# Fitting a nanobody to a CheY-like receiver domain

How does a protein grip a helical surface covered in amides and charges? Such groups are already comfortable in water, so a binder must offer well-placed partners while covering the few greasy side chains between them. That was the problem posed by this CheY-like receiver domain from Algoriphagus. The structures and effects described here all came from computation, and none was checked by experiment.

The target sequence: MAIKRILILDDDPISILISKKRLEAEGILNDEIAYESFTDPKEAISFFQNREEENYYDFLLLDINMPEIDGFQFLNRIEPLKPKNLKVFLLSSSISPNHIEIATQYSLIKHQFTKPLDENNLRIFKTHFNME

The starting nanobody: QVQLVESGGGLVQPGGSLRLSCAASGFSSGPYWMGWYRQAPGKQRELVARFDDAGITNYADSVKGRFTISGDNAKNTVYLQMNSLKPEDTAVYYCNAVVPSSSDRFNLHNYWGQGTQVTVSS

Predicted complex (target, then binder):
């Protein structure tokens, strides 16, 4: 019934492309998987406000350090929507202890990855992705 | 030095009310958000209510309609008005603030108060 969808929110279009290519190379992103990407957190917020969540299982790769609205501020804005069928994976250039601690405050966040997606990160992502 | 000091906890009968206060001091920049979390014995700490810098409030489903978060920016204080209290609300309530570093706004600091006990019991 519901299909899997991969979402990427990252202000850097090169980072989006790299992540997309790595997901394709691992066979995670293919013709049966819906895909959407955003460079603007405001567009992503609007997308989540209008999301038909009963039709999708969404897997969001979310950059932390974005101008104007960072990844945690983005999560704060979508949490009141009580989103269902959503798993979030942080993807950052570096992982600080403060980011790790703050991330524990969000049940939507399943894991934190360092850019770029490597084999270990893709294996962890795939575990969550195949559970749906 | 950032400090968060909670007050207003106590023992109350079911159906009663309490008002929690969190006095914040020492912020070098405005917080991205402030709010309340709670932790009951044997359970994980959970969000109760949060107010962020865009004016968005978020409440746990279990408290919506009964609890109200509010703030007084002039006094750097956040409040939690708790009405229609239930035994399930018994927990330690923590004030929380996330504040960007003044030198690097992507370097976030996560501050917690020491907690105030709320006990709802007949």
């Amino acid at each position: 019934m519901a299909i899997k969808r991969i979402l990427i929110l990252d202000d850097d279009p090169i980072s989006i492309l790299i992540s997309k290519k790595r997901l394709e190379a691992e066979g995670i992103l293919n013709d049966e998987i819906a895909y959407e990407s955003f460079t603007d957190p405001k567009e992503a917020i609007s997308f989540f406000q209008n999301r038909e969540e009963e039709n999708y299982y969404d897997f969001l790769l979310l950059d932390i350090n974005m101008p104007e609205i960072d990844g945690f501020q983005f999560l704060n804005r979508i949490e009141p929507l009580k989103p269902k069928n959503l798993k979030v994976f942080l993807l950052s250039s570096s992982i600080s202890p403060n980011h790790i601690e703050i991330a524990t405050q969000y049940s939507l966040i399943k894991h934190q990855f360092t850019k770029p997606l490597d084999e270990n990160n893709l294996r962890i992502f795939k575990t969550h992705f195949n559970m749906e | 030095q950032v400090q968060l000091v909670e007050s207003g906890g106590g023992l109350v009968q079911p159906g009663g009310s309490l008002r929690l206060s969190c006095a914040a001091s020492g912020f070098s920049s405005g917080p991205y958000w402030m709010g309340w979390y709670r932790q009951a014995p044997g359970k994980q700490r959970e969000l109760v209510a949060r107010f962020d810098d865009a004016g968005i409030t978020n409440y746990a489903d279990s408290v919506k309609g009964r609890f109200t978060i509010s703030g007084d920016n002039a006094k750097n204080t956040v409040y939690l008005q708790m009405n229609s209290l239930k035994p399930e609300d018994t927990a330690v309530y923590y004030c929380n603030a996330v504040v960007p570093s003044s030198s690097d706004r992507f370097n976030l600091h996560n501050y917690w108060g020491q907690g105030t006990q709320v006990t709802v019991s007949s």

Numbering ran sequentially along each chain, without an antibody scheme. Every round edited the nanobody and was compared with the parent sequence, the best design up to that point.

## Round 1: W to V at position 33, A to D at 54, V to M at 98, N to R at 110

The modelled interaction became far weaker, with no reliable pose. In the parent, W33 of CDR1 had covered target F72, N76 and I102, while V98 and N110 of CDR3 also met I102. Disturbing all three may have spoiled that hydrophobic patch.

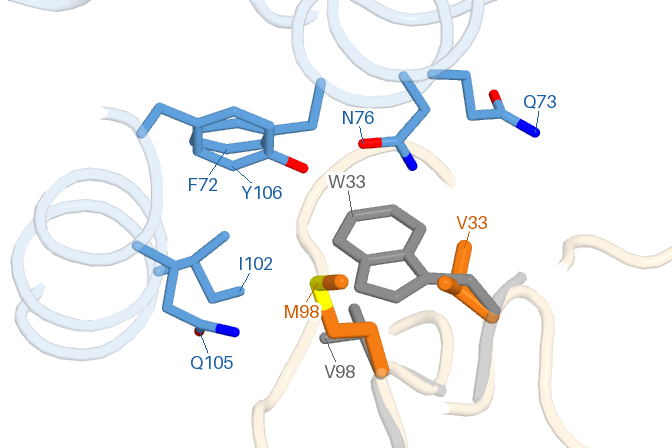
W to V at 33 and V to M at 98, overlaid on the parent pose near target F72 and I102, with old side chains gray, new ones orange and target residues blue. In every panel, a dashed line is a polar contact in that particular model; some don't hold up in repeat predictions, and the text doesn't count them.

## Round 2: D to S at position 52, Y to L at 59, F to V at 106

This set weakened the modelled interaction greatly and left the pose uncertain. F106 had rested against target N65 and M66, whereas D52 only grazed the target and Y59 bonded through backbone. No single cause could be identified.

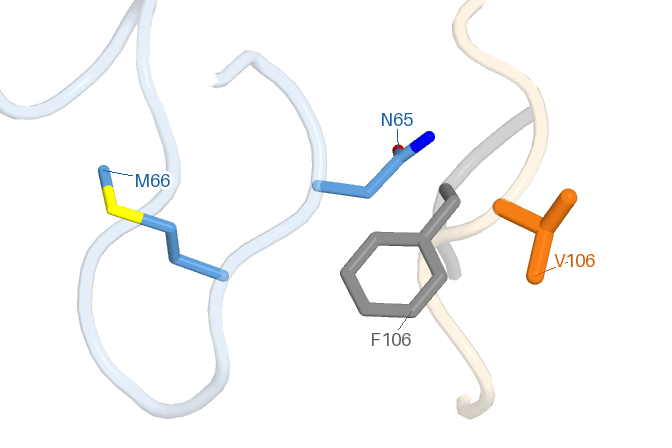
F to V at 106, beside target N65 and M66.

## Round 3: Y to F at position 32, T to V at 57, N to A at 58, F to L at 106

The modelled interaction got weaker. F32 and L106 still touched the target, but A58 in CDR2 lost asparagine's hydrogen bond to target E79 and its packing on P80. That loss plausibly contributed, since a methyl group cannot replace an amide.

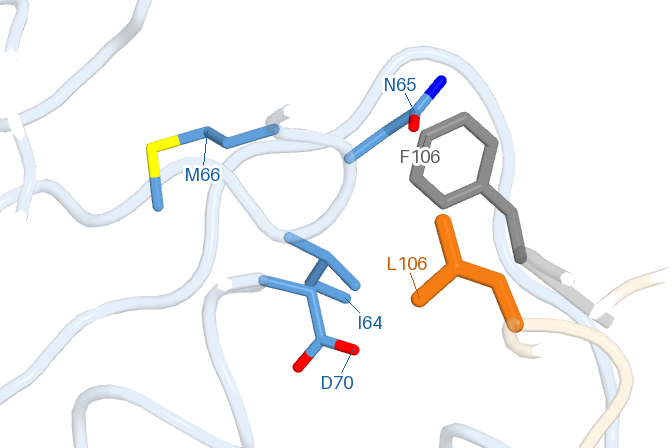
L replacing F at 106, near target N65, M66 and D70.

## Round 4: Y to N at position 32, N to M at 58, F to M at 106

A much weaker modelled interaction followed, without a trustworthy pose. Two rings that had lain against target Q73, N65 and M66 were gone, and methionine could not reproduce the binder's hydrogen bond to E79.

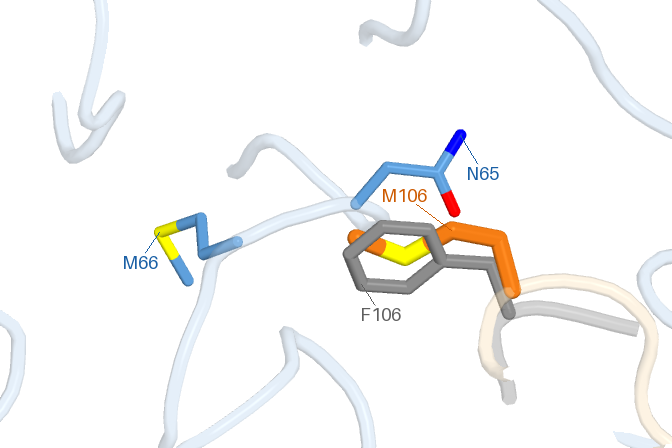
F to M at 106, with target N65 and M66.

## Round 5: Y to W at position 32, D to L at 53, I to L at 56

Here the modelled interaction was far weaker, and the placement doubtful. Y32 and D53 had both engaged target Q73, and I56 had leaned on R77. Reshaping those neighbouring contacts together may have upset the fit.

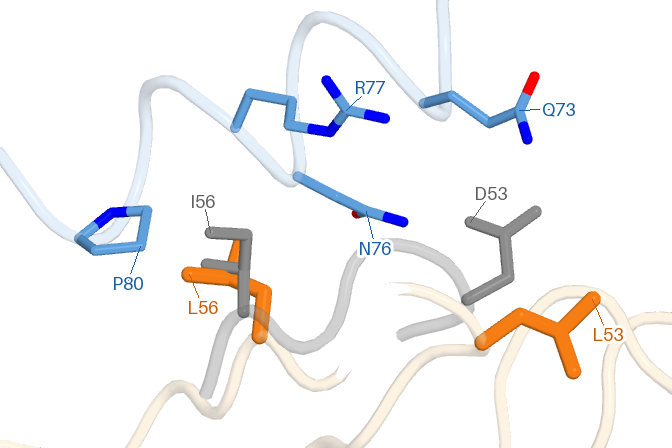
I to L at 56 and D to L at 53, near target Q73 and R77.

## Round 6: W to Y at position 33, R to F at 50, I to A at 56

The modelled interaction weakened sharply, and no convincing complex emerged. R50 in CDR2 had hydrogen-bonded to target N76 and formed a salt bridge with E79. Phenylalanine could do neither, although the smaller side chains at 33 and 56 may also have mattered.

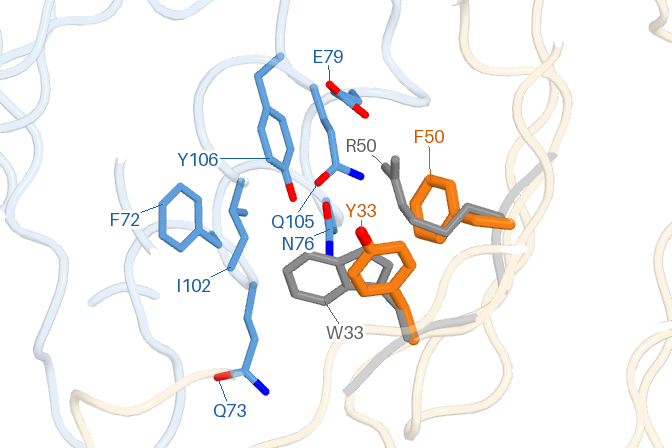
W to Y at 33 and R to F at 50, overlaid on the parent pose near target F72, N76 and E79.

## Round 7: R to E at position 50, D to N at 52, D to N at 53, V to T at 98

These edits left the modelled interaction much weaker and the pose unresolved. In the parent's arrangement, glutamate at 50 would have faced target E79, probably exchanging attraction for repulsion. Threonine also brought a hydroxyl toward the target's nonpolar I102.

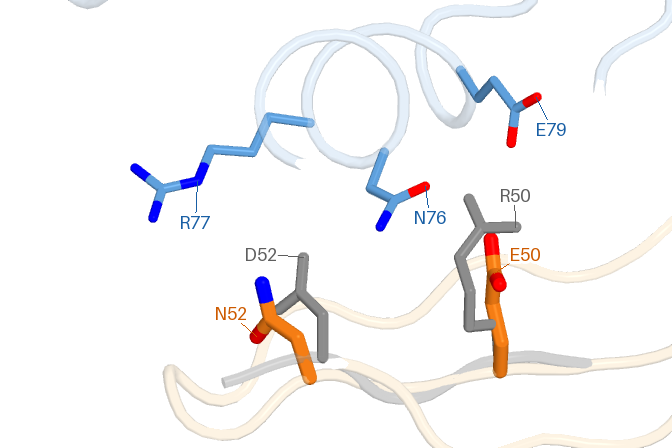
R to E at 50 and D to N at 52, overlaid on the parent pose near target N76, R77 and E79.

## Round 8: F to S at position 106, H to T at 109

The result was a far weaker modelled interaction, with no dependable pose. Serine removed the ring beside target N65 and M66, while H109 had only brushed N98. Which CDR3 edit mattered remained unclear.

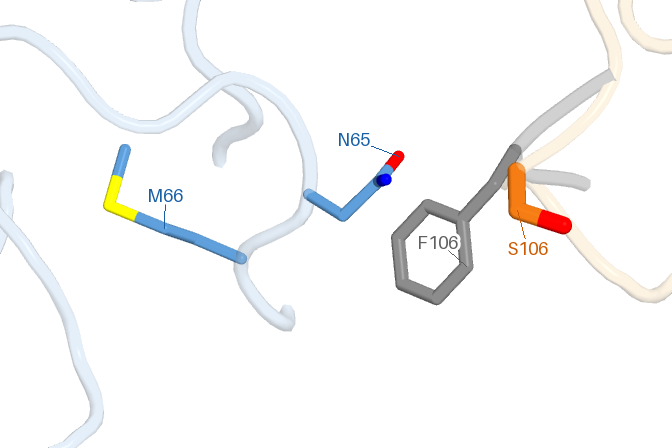
F to S at 106, next to target N65 and M66.

## Round 9: D to S at position 52, R to P at 105

The modelled interaction got much weaker, and docking was uncertain. R105 had hydrogen-bonded to the backbone of target M66. Proline lacks that donor and might have bent CDR3, while serine removed a charge near target R77.

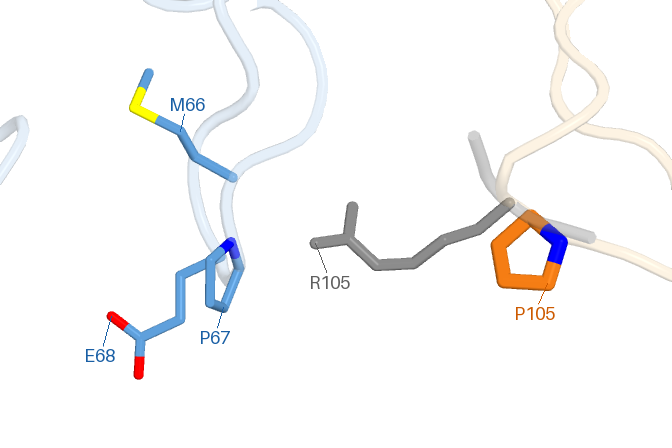
R to P at 105, overlaid on the parent pose near target M66 and P67.

## Round 10: Y to L at position 32, W to Y at 33, L to F at 108

With these changes the modelled interaction was far weaker, lacking a credible pose. W33 and L108 had shared target F72 and I102, with Y32 alongside on Q73. All three replacements could still pack, so shape was a likelier problem than polarity.

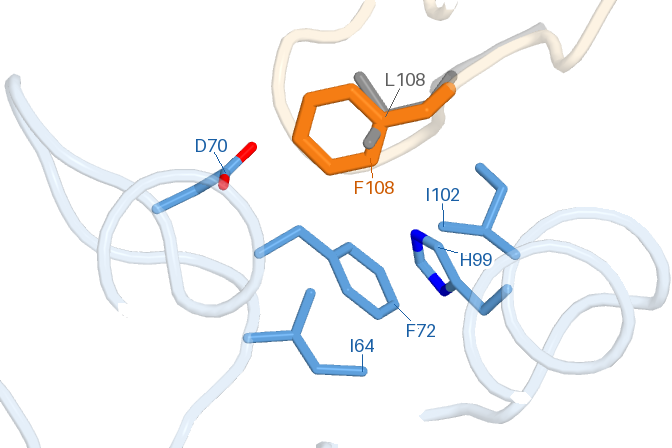
L to F at 108, overlaid on the parent pose near target D70, F72 and I102.

## Round 11: D to E at position 52, V to I at 98

Again the modelled interaction weakened greatly, with no settled pose. Each edit added just one carbon. Isoleucine may have crowded target I102, but the old contacts did not explain so large an effect.

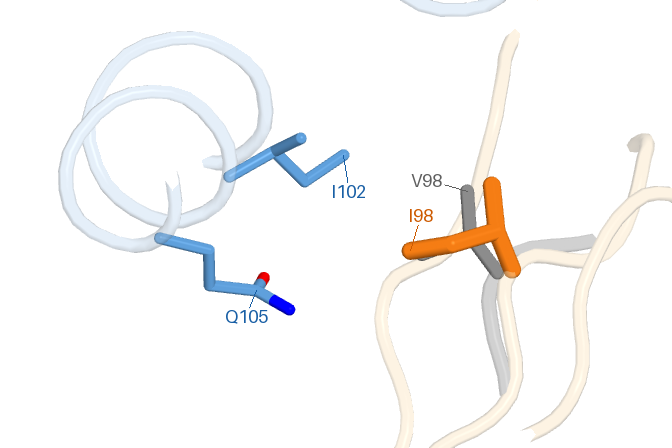
V to I at 98, overlaid on the parent pose near target I102 and Q105.

## Round 12: I to F at position 56, P to R at 100

The modelled interaction got stronger, and this became the parent sequence. F56 in CDR2 reached target N76 as well as R77; aromatic faces generally suit amides and arginine. R100 in CDR3 grazed target D70 and Q73, and the binder's D52 gained a salt bridge to R77. Neither edit could be credited alone.

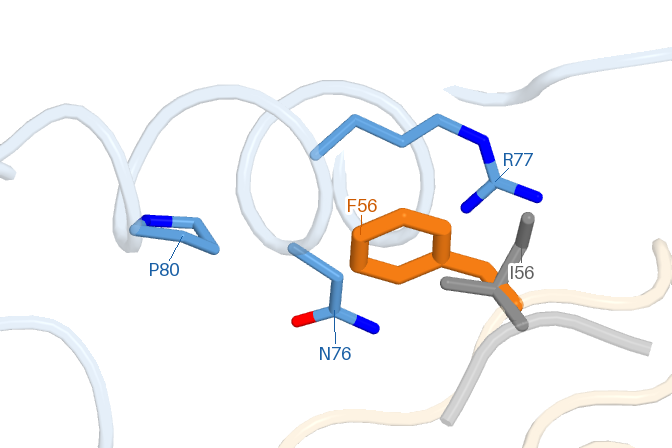
I to F at 56, with the old binder overlaid on the new pose near target N76, R77 and P80.

## Round 13: W to I at position 33, D to E at 52, D to S at 53, L to Y at 108

This combination strengthened the modelled interaction and was carried forward. The longer E52 kept the salt bridge to target R77 and added hydrogen bonds to Q73 and N76. I33 packed on target Q73, which S53 no longer held.

In CDR3, Y108 retained leucine's contacts, spread onto target I64 and H99, and hydrogen-bonded to D70. A ring with a hydroxyl seemed suited to this mixed surface. E52 had also appeared in round 11, so its value may have depended on its neighbours.

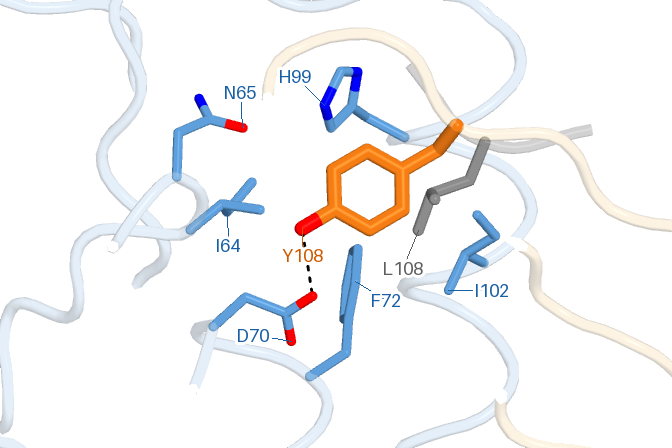
L to Y at 108, among target I64, D70, F72, H99 and I102.

## Round 14: F to S at position 56, H to T at 109, N to W at 110

The modelled interaction turned far weaker, and the pose became unreliable. N110 had hydrogen-bonded to target E101 and Q105, which bulky tryptophan was unlikely to reproduce. Serine also removed the ring lying against target R77.

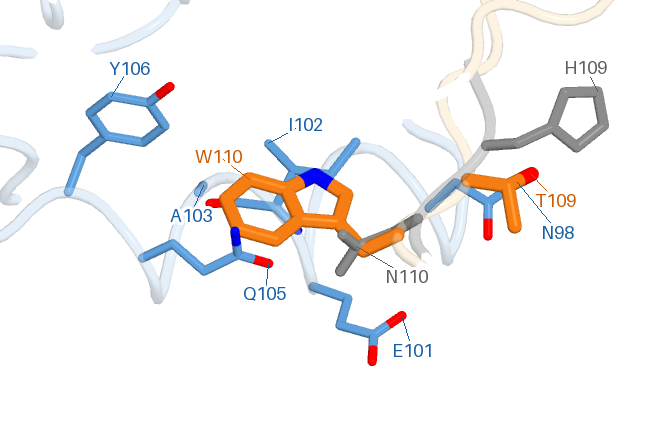
N to W at 110 and H to T at 109, overlaid on the parent pose near target N98, E101 and Q105.

## Round 15: R to K at position 50, H to M at 109

A weaker modelled interaction resulted. K50 preserved the bonds to target N76 and E79 but lost packing on N76 and Y106 and a hydrogen bond to Q105's backbone. With position 109 barely involved, arginine's broad, multi-donor head seemed to offer more than charge.

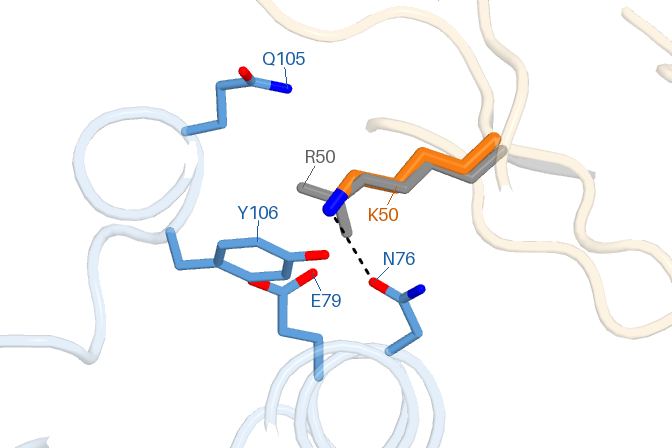
R to K at 50, among target N76, E79, Q105 and Y106.

## Round 16: F to S at position 106, N to D at 107, H to T at 109

The modelled interaction grew stronger, giving a new parent sequence. S106 gave up packing on target N65 and made a backbone hydrogen bond to H99. D107 made no lasting contact and T109 only brushed target N98, so the contacts hardly explained the gain. Two of these edits had fared badly in round 8; D107 or the changed parent could have made the difference.

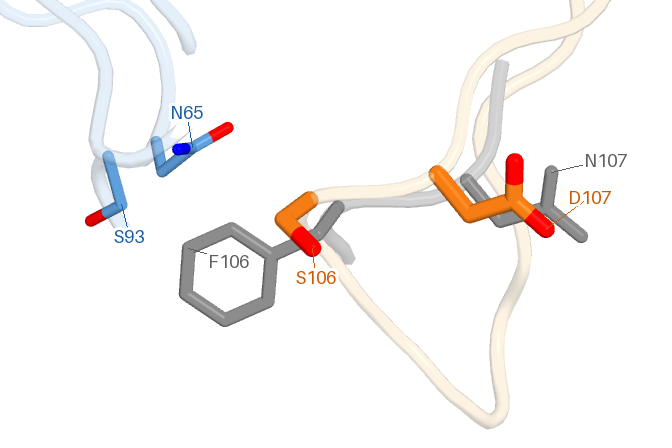
F to S at 106 and N to D at 107, near target N65 and S93.

## Round 17: E to N at position 52, N to Y at 110

This pair made the modelled interaction far weaker, with no secure pose. Neutral asparagine could not keep the salt bridge to target R77, and tyrosine replaced the compact amide linking E101 and Q105. Either loss might have been responsible.

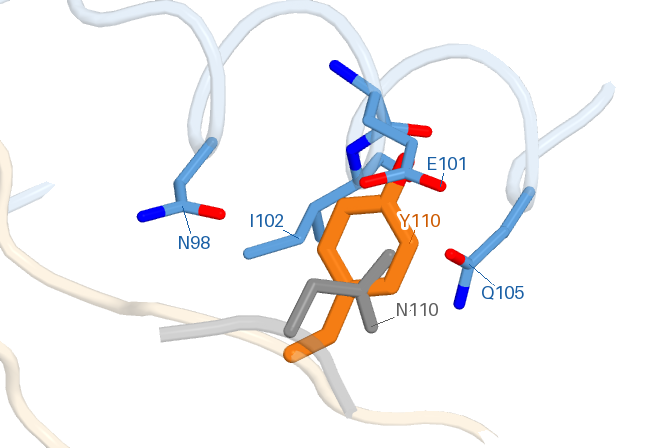
N to Y at 110, overlaid on the parent pose near target E101, I102 and Q105.

## Round 18: V to A at position 98, R to Y at 105, N to I at 110

The modelled interaction ended up much weaker. A98 still touched target I102, but Y105 lost arginine's packing on P67. I110 packed against target N98, E101 and I102 without the hydrogen bonds to E101 and Q105, suggesting that packing could not substitute for polar pairing there.

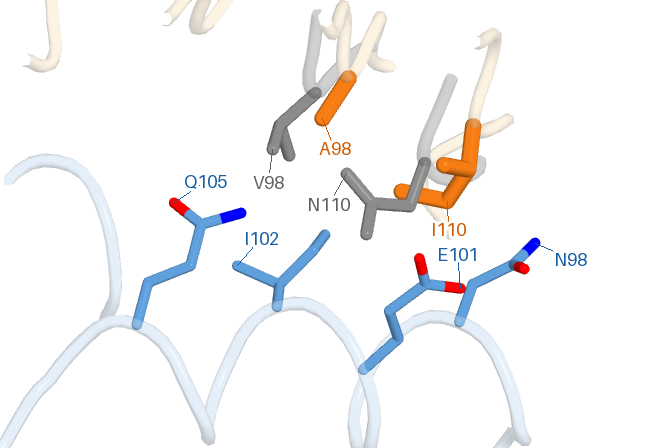
N to I at 110 and V to A at 98, near target E101, I102 and Q105.

## What this target asked of a binder

The best design combined the edits of rounds 12, 13 and 16. Its modelled interaction was far stronger than the starting nanobody's, with a confidently predicted interface.

Its sequence: QVQLVESGGGLVQPGGSLRLSCAASGFSSGPYIMGWYRQAPGKQRELVARFESAGFTNYADSVKGRFTISGDNAKNTVYLQMNSLKPEDTAVYYCNAVVRSSSDRSDYTNYWGQGTQVTVSS

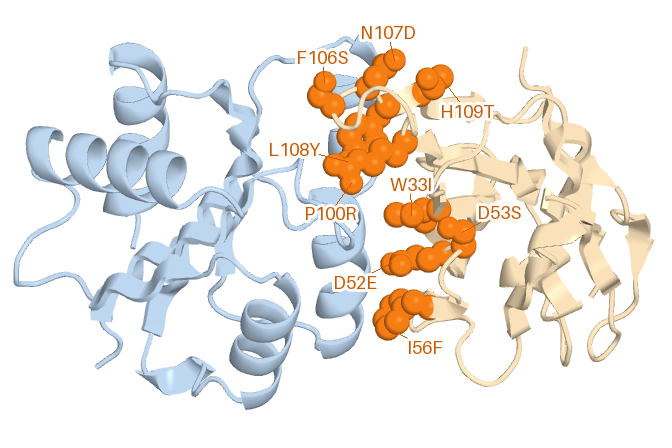
The final complex, with target pale blue, binder pale orange and side chains differing from the start as orange spheres.

In CDR2, the predictions favored complementary charges: arginine at 50 for target E79 and glutamate at 52 for R77. An aromatic F56 lay against target R77 and P80, while the amide of N58 bonded to N76 and E79.

Near target F72 and I102, they favored modest hydrophobic side chains at 33 and 98, plus tyrosine at 108, whose hydrogen bond to D70 accompanied a salt bridge from R100. The binder's Y37, N96 and N110 hydrogen-bonded to target Q105, and D61 paired with K82.

The predictions disfavored designs that replaced R50, even with lysine, removed the amide at 58 or 110, or changed V98. Because edits always came in groups, these preferences remained inferences, and a side chain's worth appeared to depend on those around it.